# Side-chain swaps in a minibinder against a Chloroflexota RNA-binding protein

How should a binder meet a surface where acidic and basic side chains, exposed backbone and hydrophobic patches lie side by side? This is the problem posed by a loop-rich site on an RNA-binding protein from unclassified Chloroflexota. Covering nonpolar surface usually helps binding, but polar groups that lose their water need new partners.

The target, possibly one domain of the protein: MPLRDDLASLDAWGFAFPGPLRDELTALALAGVKTTTAGLFAEMEADGEALPAPGVREILLDTDQRPVAVIETVGCRVVRLADVDDRHAIDEGEGYANAAAFRASHERFWNGYIDDLRRRLGADFAIDDDTLVVLQRFRVVERLEPD

The starting minibinder, 64 residues long: RISLELQRIHLIQHLREALKKPLTPEQRRKVKKAIETLENATVEELRQALKEAKKLLWEVMASQ

The two are predicted to dock like this:
């Protein structure tokens, strides 16, 4: 059966890149352990994306692009990378003890595709203290079963 | 969450894999059109193109 009509209008996305990391993060979100996620504000701006407002619902996708959950934004904020707080980092659910561990991991992730970022955002784009990051808090409001 | 540009790249890859499976002629036509639309979408068009292509992919997967 196709996706329910009430879900068809929702934006849908997955954590990270498809593969083992997405599968791990998806499982953590479904378990309620992961309640935050982060992205680069510059990428969101380049895409013409609005920050998700509290109450906005979106579909979470697995590695195969399958809908696995409906999530609802609790809150969303933009901060300097240097100003990310420990509570956000812990709630990422990946075992970060603090914001420094969060930052080290995310710097590796974003620097892993820095050439693509520079092609799209400018040759001077870099991940540093002043890089703006989008911090989104969410909850899973419905689990979606494959049919 | 990844950018719409990275989502475009990954979704096109999935749609191309779907073309390797048994599809009706109508499904095949729609998937090929969705790839073309994604490849040509401007920044302003990309969000909607992704939404429509994902919906199509889900419908195709449900019919398998």
């Amino acid at each position: 059966m196709p996706l329910r009509d009430d879900l068809a209008s929702l934006d849908a996305w997955g954590f990270a890149f498809p593969g083992p990391l997405r599968d791990e993060l998806t499982a953590l979100a479904l378990a309620g352990v992961k309640t935050t996620t982060a992205g680069l504000f510059a990428e969101m701006e380049a895409d013409g994306e609005a920050l998700p407002a509290p109450g906005v619902r979106e579909i979470l996708l697995d590695t195969d692009q399958r809908p696995v959950a409906v999530i609802e934004t609790v809150g969303c904020r933009v901060v300097r990378l240097a100003d990310v707080d420990d509570r956000h980092a812990i709630d990422e659910g990946e075992g970060y003890a603090n914001a420094a561990a969060f930052r080290a991991s995310h710097e590796r992730f974003w620097n892993g595709y820095i050439d693509d970022l520079r092609r799209r955002l400018g040759a001077d784009f870099a991940i540093d203290d002043d890089t703006l990051v989008v911090l989104q808090r969410f909850r899973v409001v419905e689990r979606l079963e494959p049919d | 969450r990844i950018s719409l540009e990275l989502q475009r790249i990954h979704l096109i890859q999935h749609l191309r894999e779907a073309l390797k499976k048994p599809l009706t002629p109508e499904q095949r036509r729609k998937v090929k059109k969705a790839i073309e639309t994604l490849e040509n979408a401007t920044v302003e068009e990309l969000r909607q193109a992704l939404k429509e292509a994902k919906k199509l992919l889900w419908e195709v997967m449900a019919s398998q």

All structures and binding effects described here are computed, and none is measured. Each design is made from, and compared with, the best one so far, called the template. Swaps are always in the binder.

## R1→M

Swapping R1→M in the binder's N-terminal loop is computed to be unfavorable. Arginine forms a salt bridge with target E58 and a backbone hydrogen bond with target A38. Methionine still touches target W13 and meets E49, but makes neither bond, and binder S3 lets go of target E43. Nonpolar contact seems a poor substitute here.

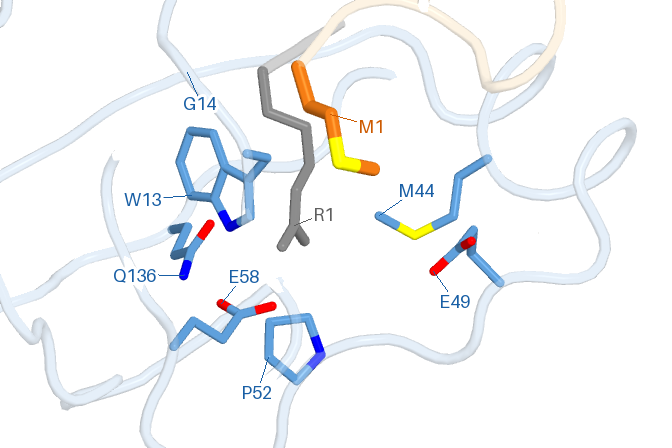
R1→M near target W13, E49 and E58, with the old side chain gray, the new one orange and target residues blue. These views use one predicted model apiece and draw its polar contacts as dashes; the text counts only contacts that most of the models share.

## M61→R

M61→R, late in helix 3, gives a predicted gain. Methionine rests against target R66, whereas arginine hydrogen-bonds to the backbone of target D64. That bond apparently outweighs the cost of bringing a positive charge close to R66. The template now carries R61.

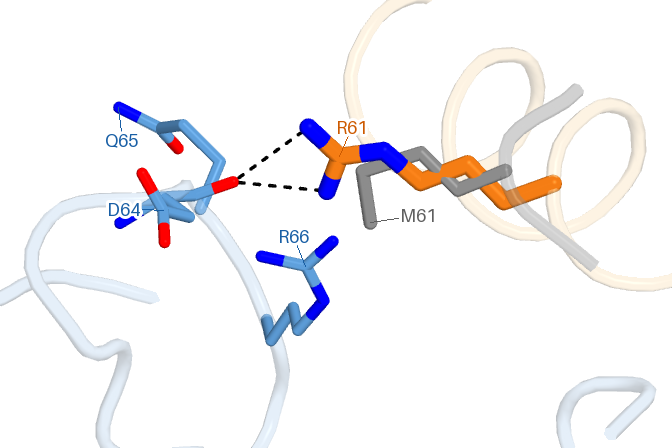
M61→R beside target D64, Q65 and R66.

## R1→Y

R1→Y produces a predicted loss. In this template, arginine pairs with target E49 and E58. Tyrosine leaves target W13 to lie among E43, M44, D47 and E49, and hydrogen-bonds to D47. These new contacts probably cannot replace a positive charge among so many acids.

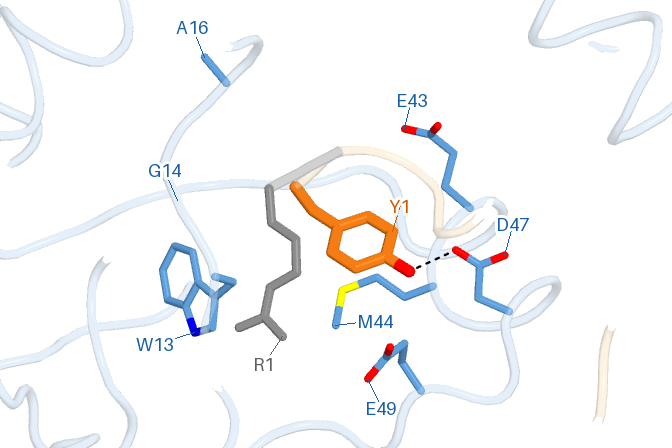
R1→Y among target W13, E43, M44, D47 and E49.

## R47→W

In helix 3, R47→W is computed to be strongly unfavorable. Arginine forms salt bridges with target D11 and E49, while tryptophan merely leans on D11. Binder K51 also loses its bridge to D11, so the likely problem is a carboxylate covered by a ring and left without charged partners.

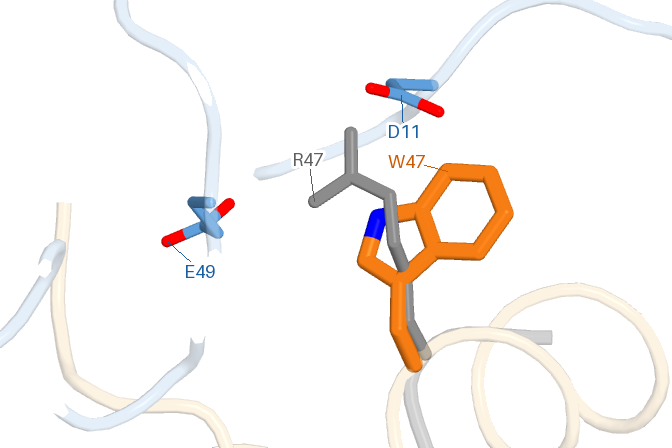
R47→W with target D11 and E49.

## W58→Y

A large predicted loss follows W58→Y in helix 3. Tryptophan spans a hydrophobic patch of target L3, A12, I59, L61 and P67, and hydrogen-bonds to the backbone of target Q65. Tyrosine gives up A12, I59 and that bond, suggesting that the indole's breadth and NH group matter beyond aromaticity alone.

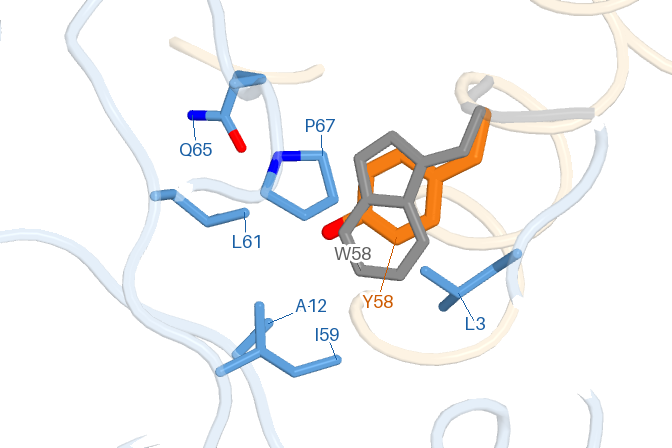
W58→Y amid target L3, A12, I59, L61, Q65 and P67.

## R61→W

R61→W is computed to be unfavorable. The ring lies against target Q65 and R66, but the hydrogen bond to the target's D64 backbone disappears. As with methionine, surface contact seems worth less here than that bond, and R61 stays.

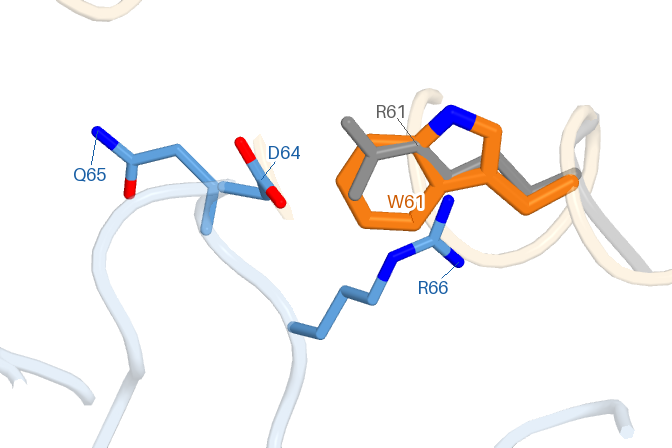
R61→W beside target D64, Q65 and R66.

## S3→R, K51→T, K54→V and K55→L

Together, S3→R, K51→T, K54→V and K55→L give a predicted loss. Where S3 only grazes the target, R3 forms a salt bridge with target D116, though close to the positive R120. T51 trades lysine's bonds to target S9 and D11 for one to the L10 backbone. V54 loses a hydrogen bond to the target's A12 backbone while reaching P67, and L55 adds contact with target L7.

Meanwhile, binder W58 loses touch with target L3, A12 and L61. That disturbance may explain the result, but no single swap can be blamed.

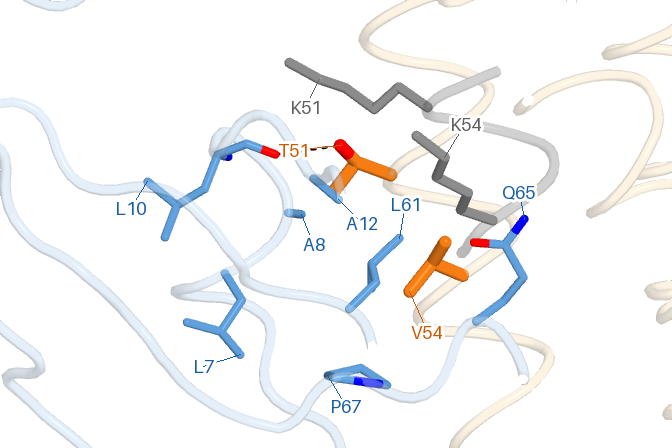
K51→T and K54→V near target A8, L10, A12, L61 and P67.

## I2→V, L4→V, K55→G and W58→R

The design combining I2→V, L4→V, K55→G and W58→R is computed to be strongly unfavorable. It cannot be placed reliably on the target, so its contacts are unknown. In the template, I2 touches target A16 and F17, L4 meets target D47, and K55 meets target A8. Shorter side chains, a helix-weakening glycine and a charge in place of W58 could all contribute.

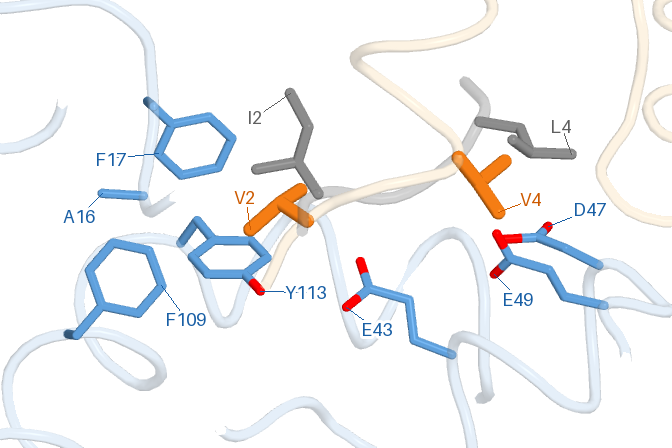
I2→V and L4→V with target A16, F17, D47 and E49.

## L6→F

L6→F in helix 1 is computed to be favorable. Leucine reaches only target F17, while phenylalanine extends to Y113 and D116 as well. The larger ring plausibly fills the space beside the target's aromatic residues better. F6 joins R61 in the template.

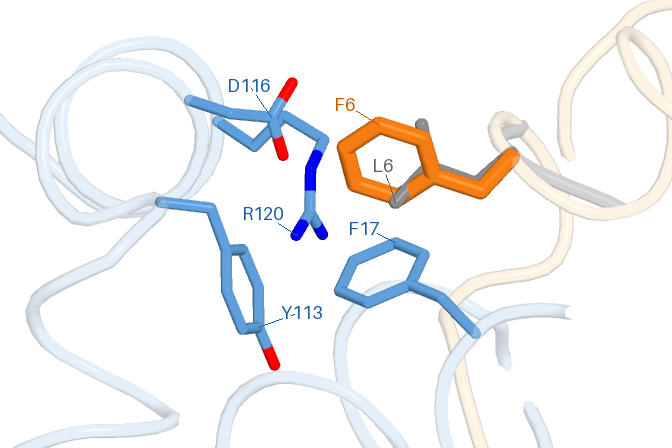
L6→F near target F17, Y113, D116 and R120.

## T42→S

T42→S leaves predicted binding about the same. Neither residue makes lasting contact with the target from this binder loop, so removing a methyl group probably matters little. The template keeps T42.

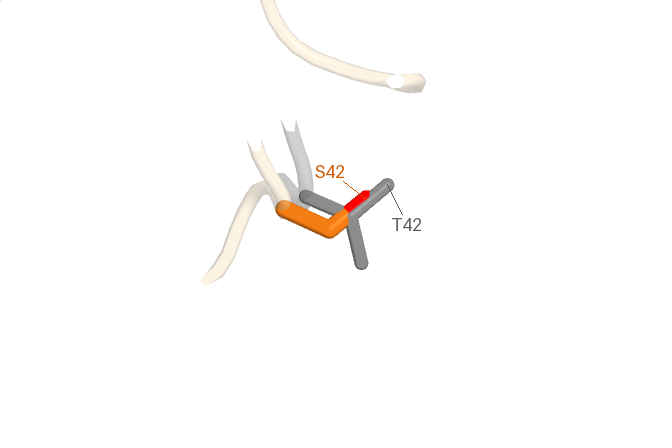
T42→S, with no target residue close enough to draw.

## W58→M

W58→M brings a large predicted loss. Methionine retains target L3 and P67 but loses A12, I59, L61 and the bond to the Q65 backbone. A flexible hydrophobic chain, like tyrosine's smaller ring, appears unable to stand in for the indole.

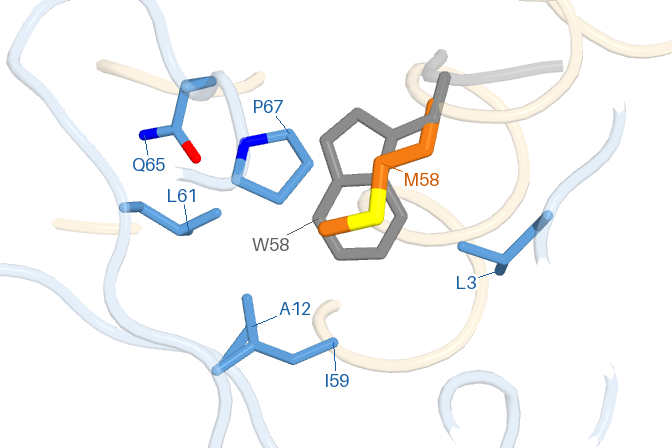
W58→M amid target L3, A12, I59, L61, Q65 and P67.

## K55→V

K55→V is computed to be roughly neutral. Lysine just brushes target A8, whereas valine settles against both L3 and A8. Binder A62 loses contact with target P2, which may offset the added packing. The template is unchanged.

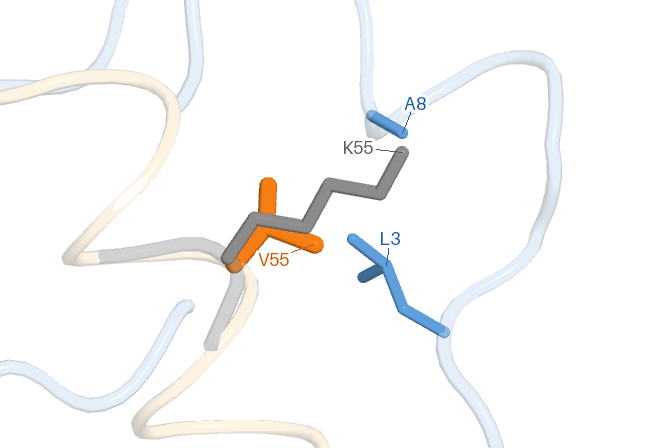
K55→V next to target L3 and A8.

## L11→N

For L11→N in helix 1, the result is a predicted loss. Leucine lies against target Q65, and asparagine hydrogen-bonds to it instead. A bond between amides that water already serves well may not repay the lost nonpolar contact.

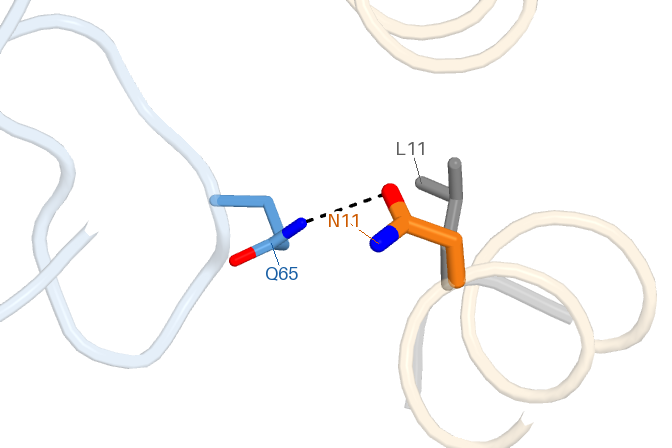
L11→N beside target Q65.

## R1→A

R1→A is computed to be strongly unfavorable. Alanine still touches target W13, but arginine's salt bridge to target E58 and hydrogen bond to Q136 are gone. Like methionine and tyrosine it lacks the charge, and its small size may explain the steeper fall, although the templates differ.

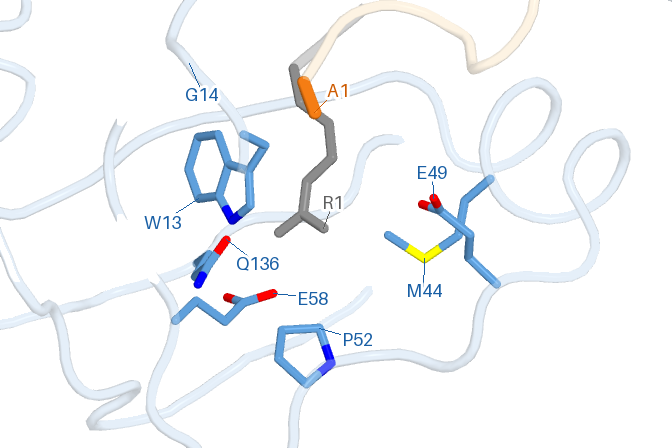
R1→A near target W13, E58 and Q136.

## K51→F

With K51→F, predicted binding is essentially unchanged. Phenylalanine stays against target S9 but gives up the hydrogen bond to its backbone and the salt bridge to target D11. Elsewhere, binder E5 gains contact with target R120. The contacts do not clearly explain why losing these bonds costs so little. K51 remains in the template.

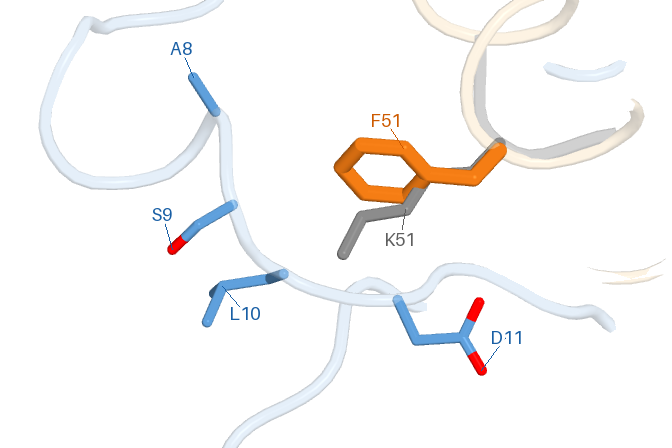
K51→F along target A8, S9, L10 and D11.

## E5→Q, H10→Y, K54→R and K55→V

Combining E5→Q, H10→Y, K54→R and K55→V yields a predicted gain. Q5 rests on target R120, which glutamate hardly reaches. Y10 covers target F17 in addition to histidine's partner, P18. R54 keeps the bond to the target's A12 backbone, packs against that residue and adds a hydrogen bond to Q65. V55 again meets target L3 and A8.

Elsewhere, binder S3 gains a hydrogen bond to target D47, while binder W58 and A62 lose some contact. V55 alone is computed to be neutral, which hints that the other swaps matter, but none is isolated. All four enter the template.

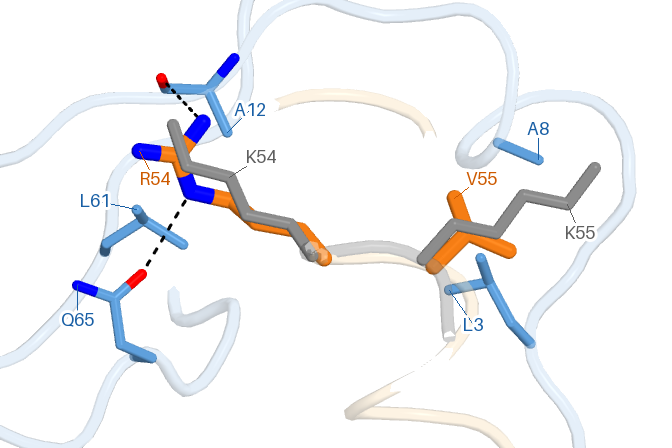
K54→R and K55→V near target L3, A8, A12, L61 and Q65.

## Y10→K

Y10→K is computed to be unfavorable. Lysine keeps contact with target P18 but not F17, and binder S3 loses its bond to target D47. A ring seems to suit this nonpolar pair better than a charged chain does, so Y10 stays.

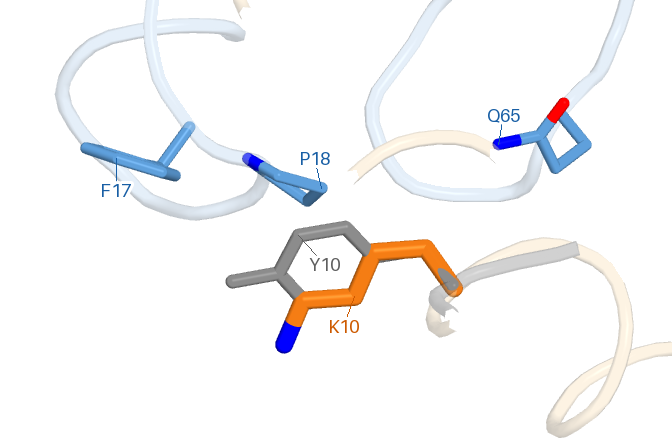
Y10→K near target F17, P18 and Q65.

## The resulting binder

The best design carries E5→Q, L6→F, H10→Y, K54→R, K55→V and M61→R. It shows a large predicted gain over the start, and its interface is modelled with confidence.

Its sequence: RISLQFQRIYLIQHLREALKKPLTPEQRRKVKKAIETLENATVEELRQALKEARVLLWEVRASQ

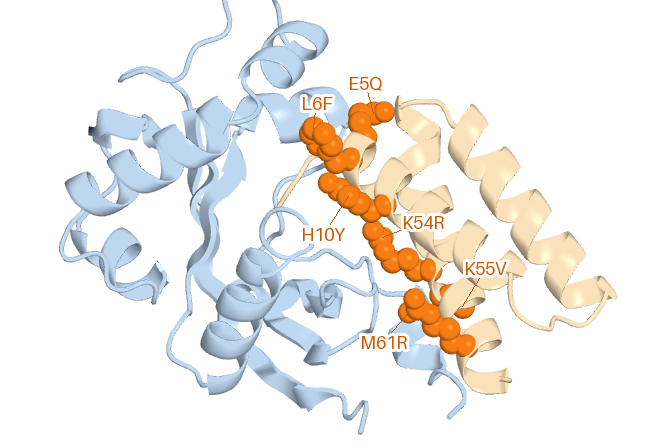
The final complex, with the target pale blue, the binder pale orange and side chains that differ from the start as orange spheres.

## What this target wants from a binder

The predictions point to binder positions 1, 47 and 58 as the main supports of the interface. They favor arginine at 1, facing target E49 and E58, and at 47, facing target D11. At 58 they favor tryptophan, which both covers the target's patch around L61 and bonds to the Q65 backbone.

Around these, the predictions favor aromatic rings at binder positions 6 and 10, both against target F17, leucine at 11, and arginine at 61 to reach the target's D64 backbone. Binder Q5, R54 and V55 are favored only as part of a group, and positions 42, 51 and 55 tolerate the single swaps tried.

The swaps to avoid are those that remove the charge at 1 or 47 or replace the indole at 58. New contacts alone are a poor guide: a swap can add a hydrogen bond or touch more of the target and still give a predicted loss, so always weigh what the old side chain provides.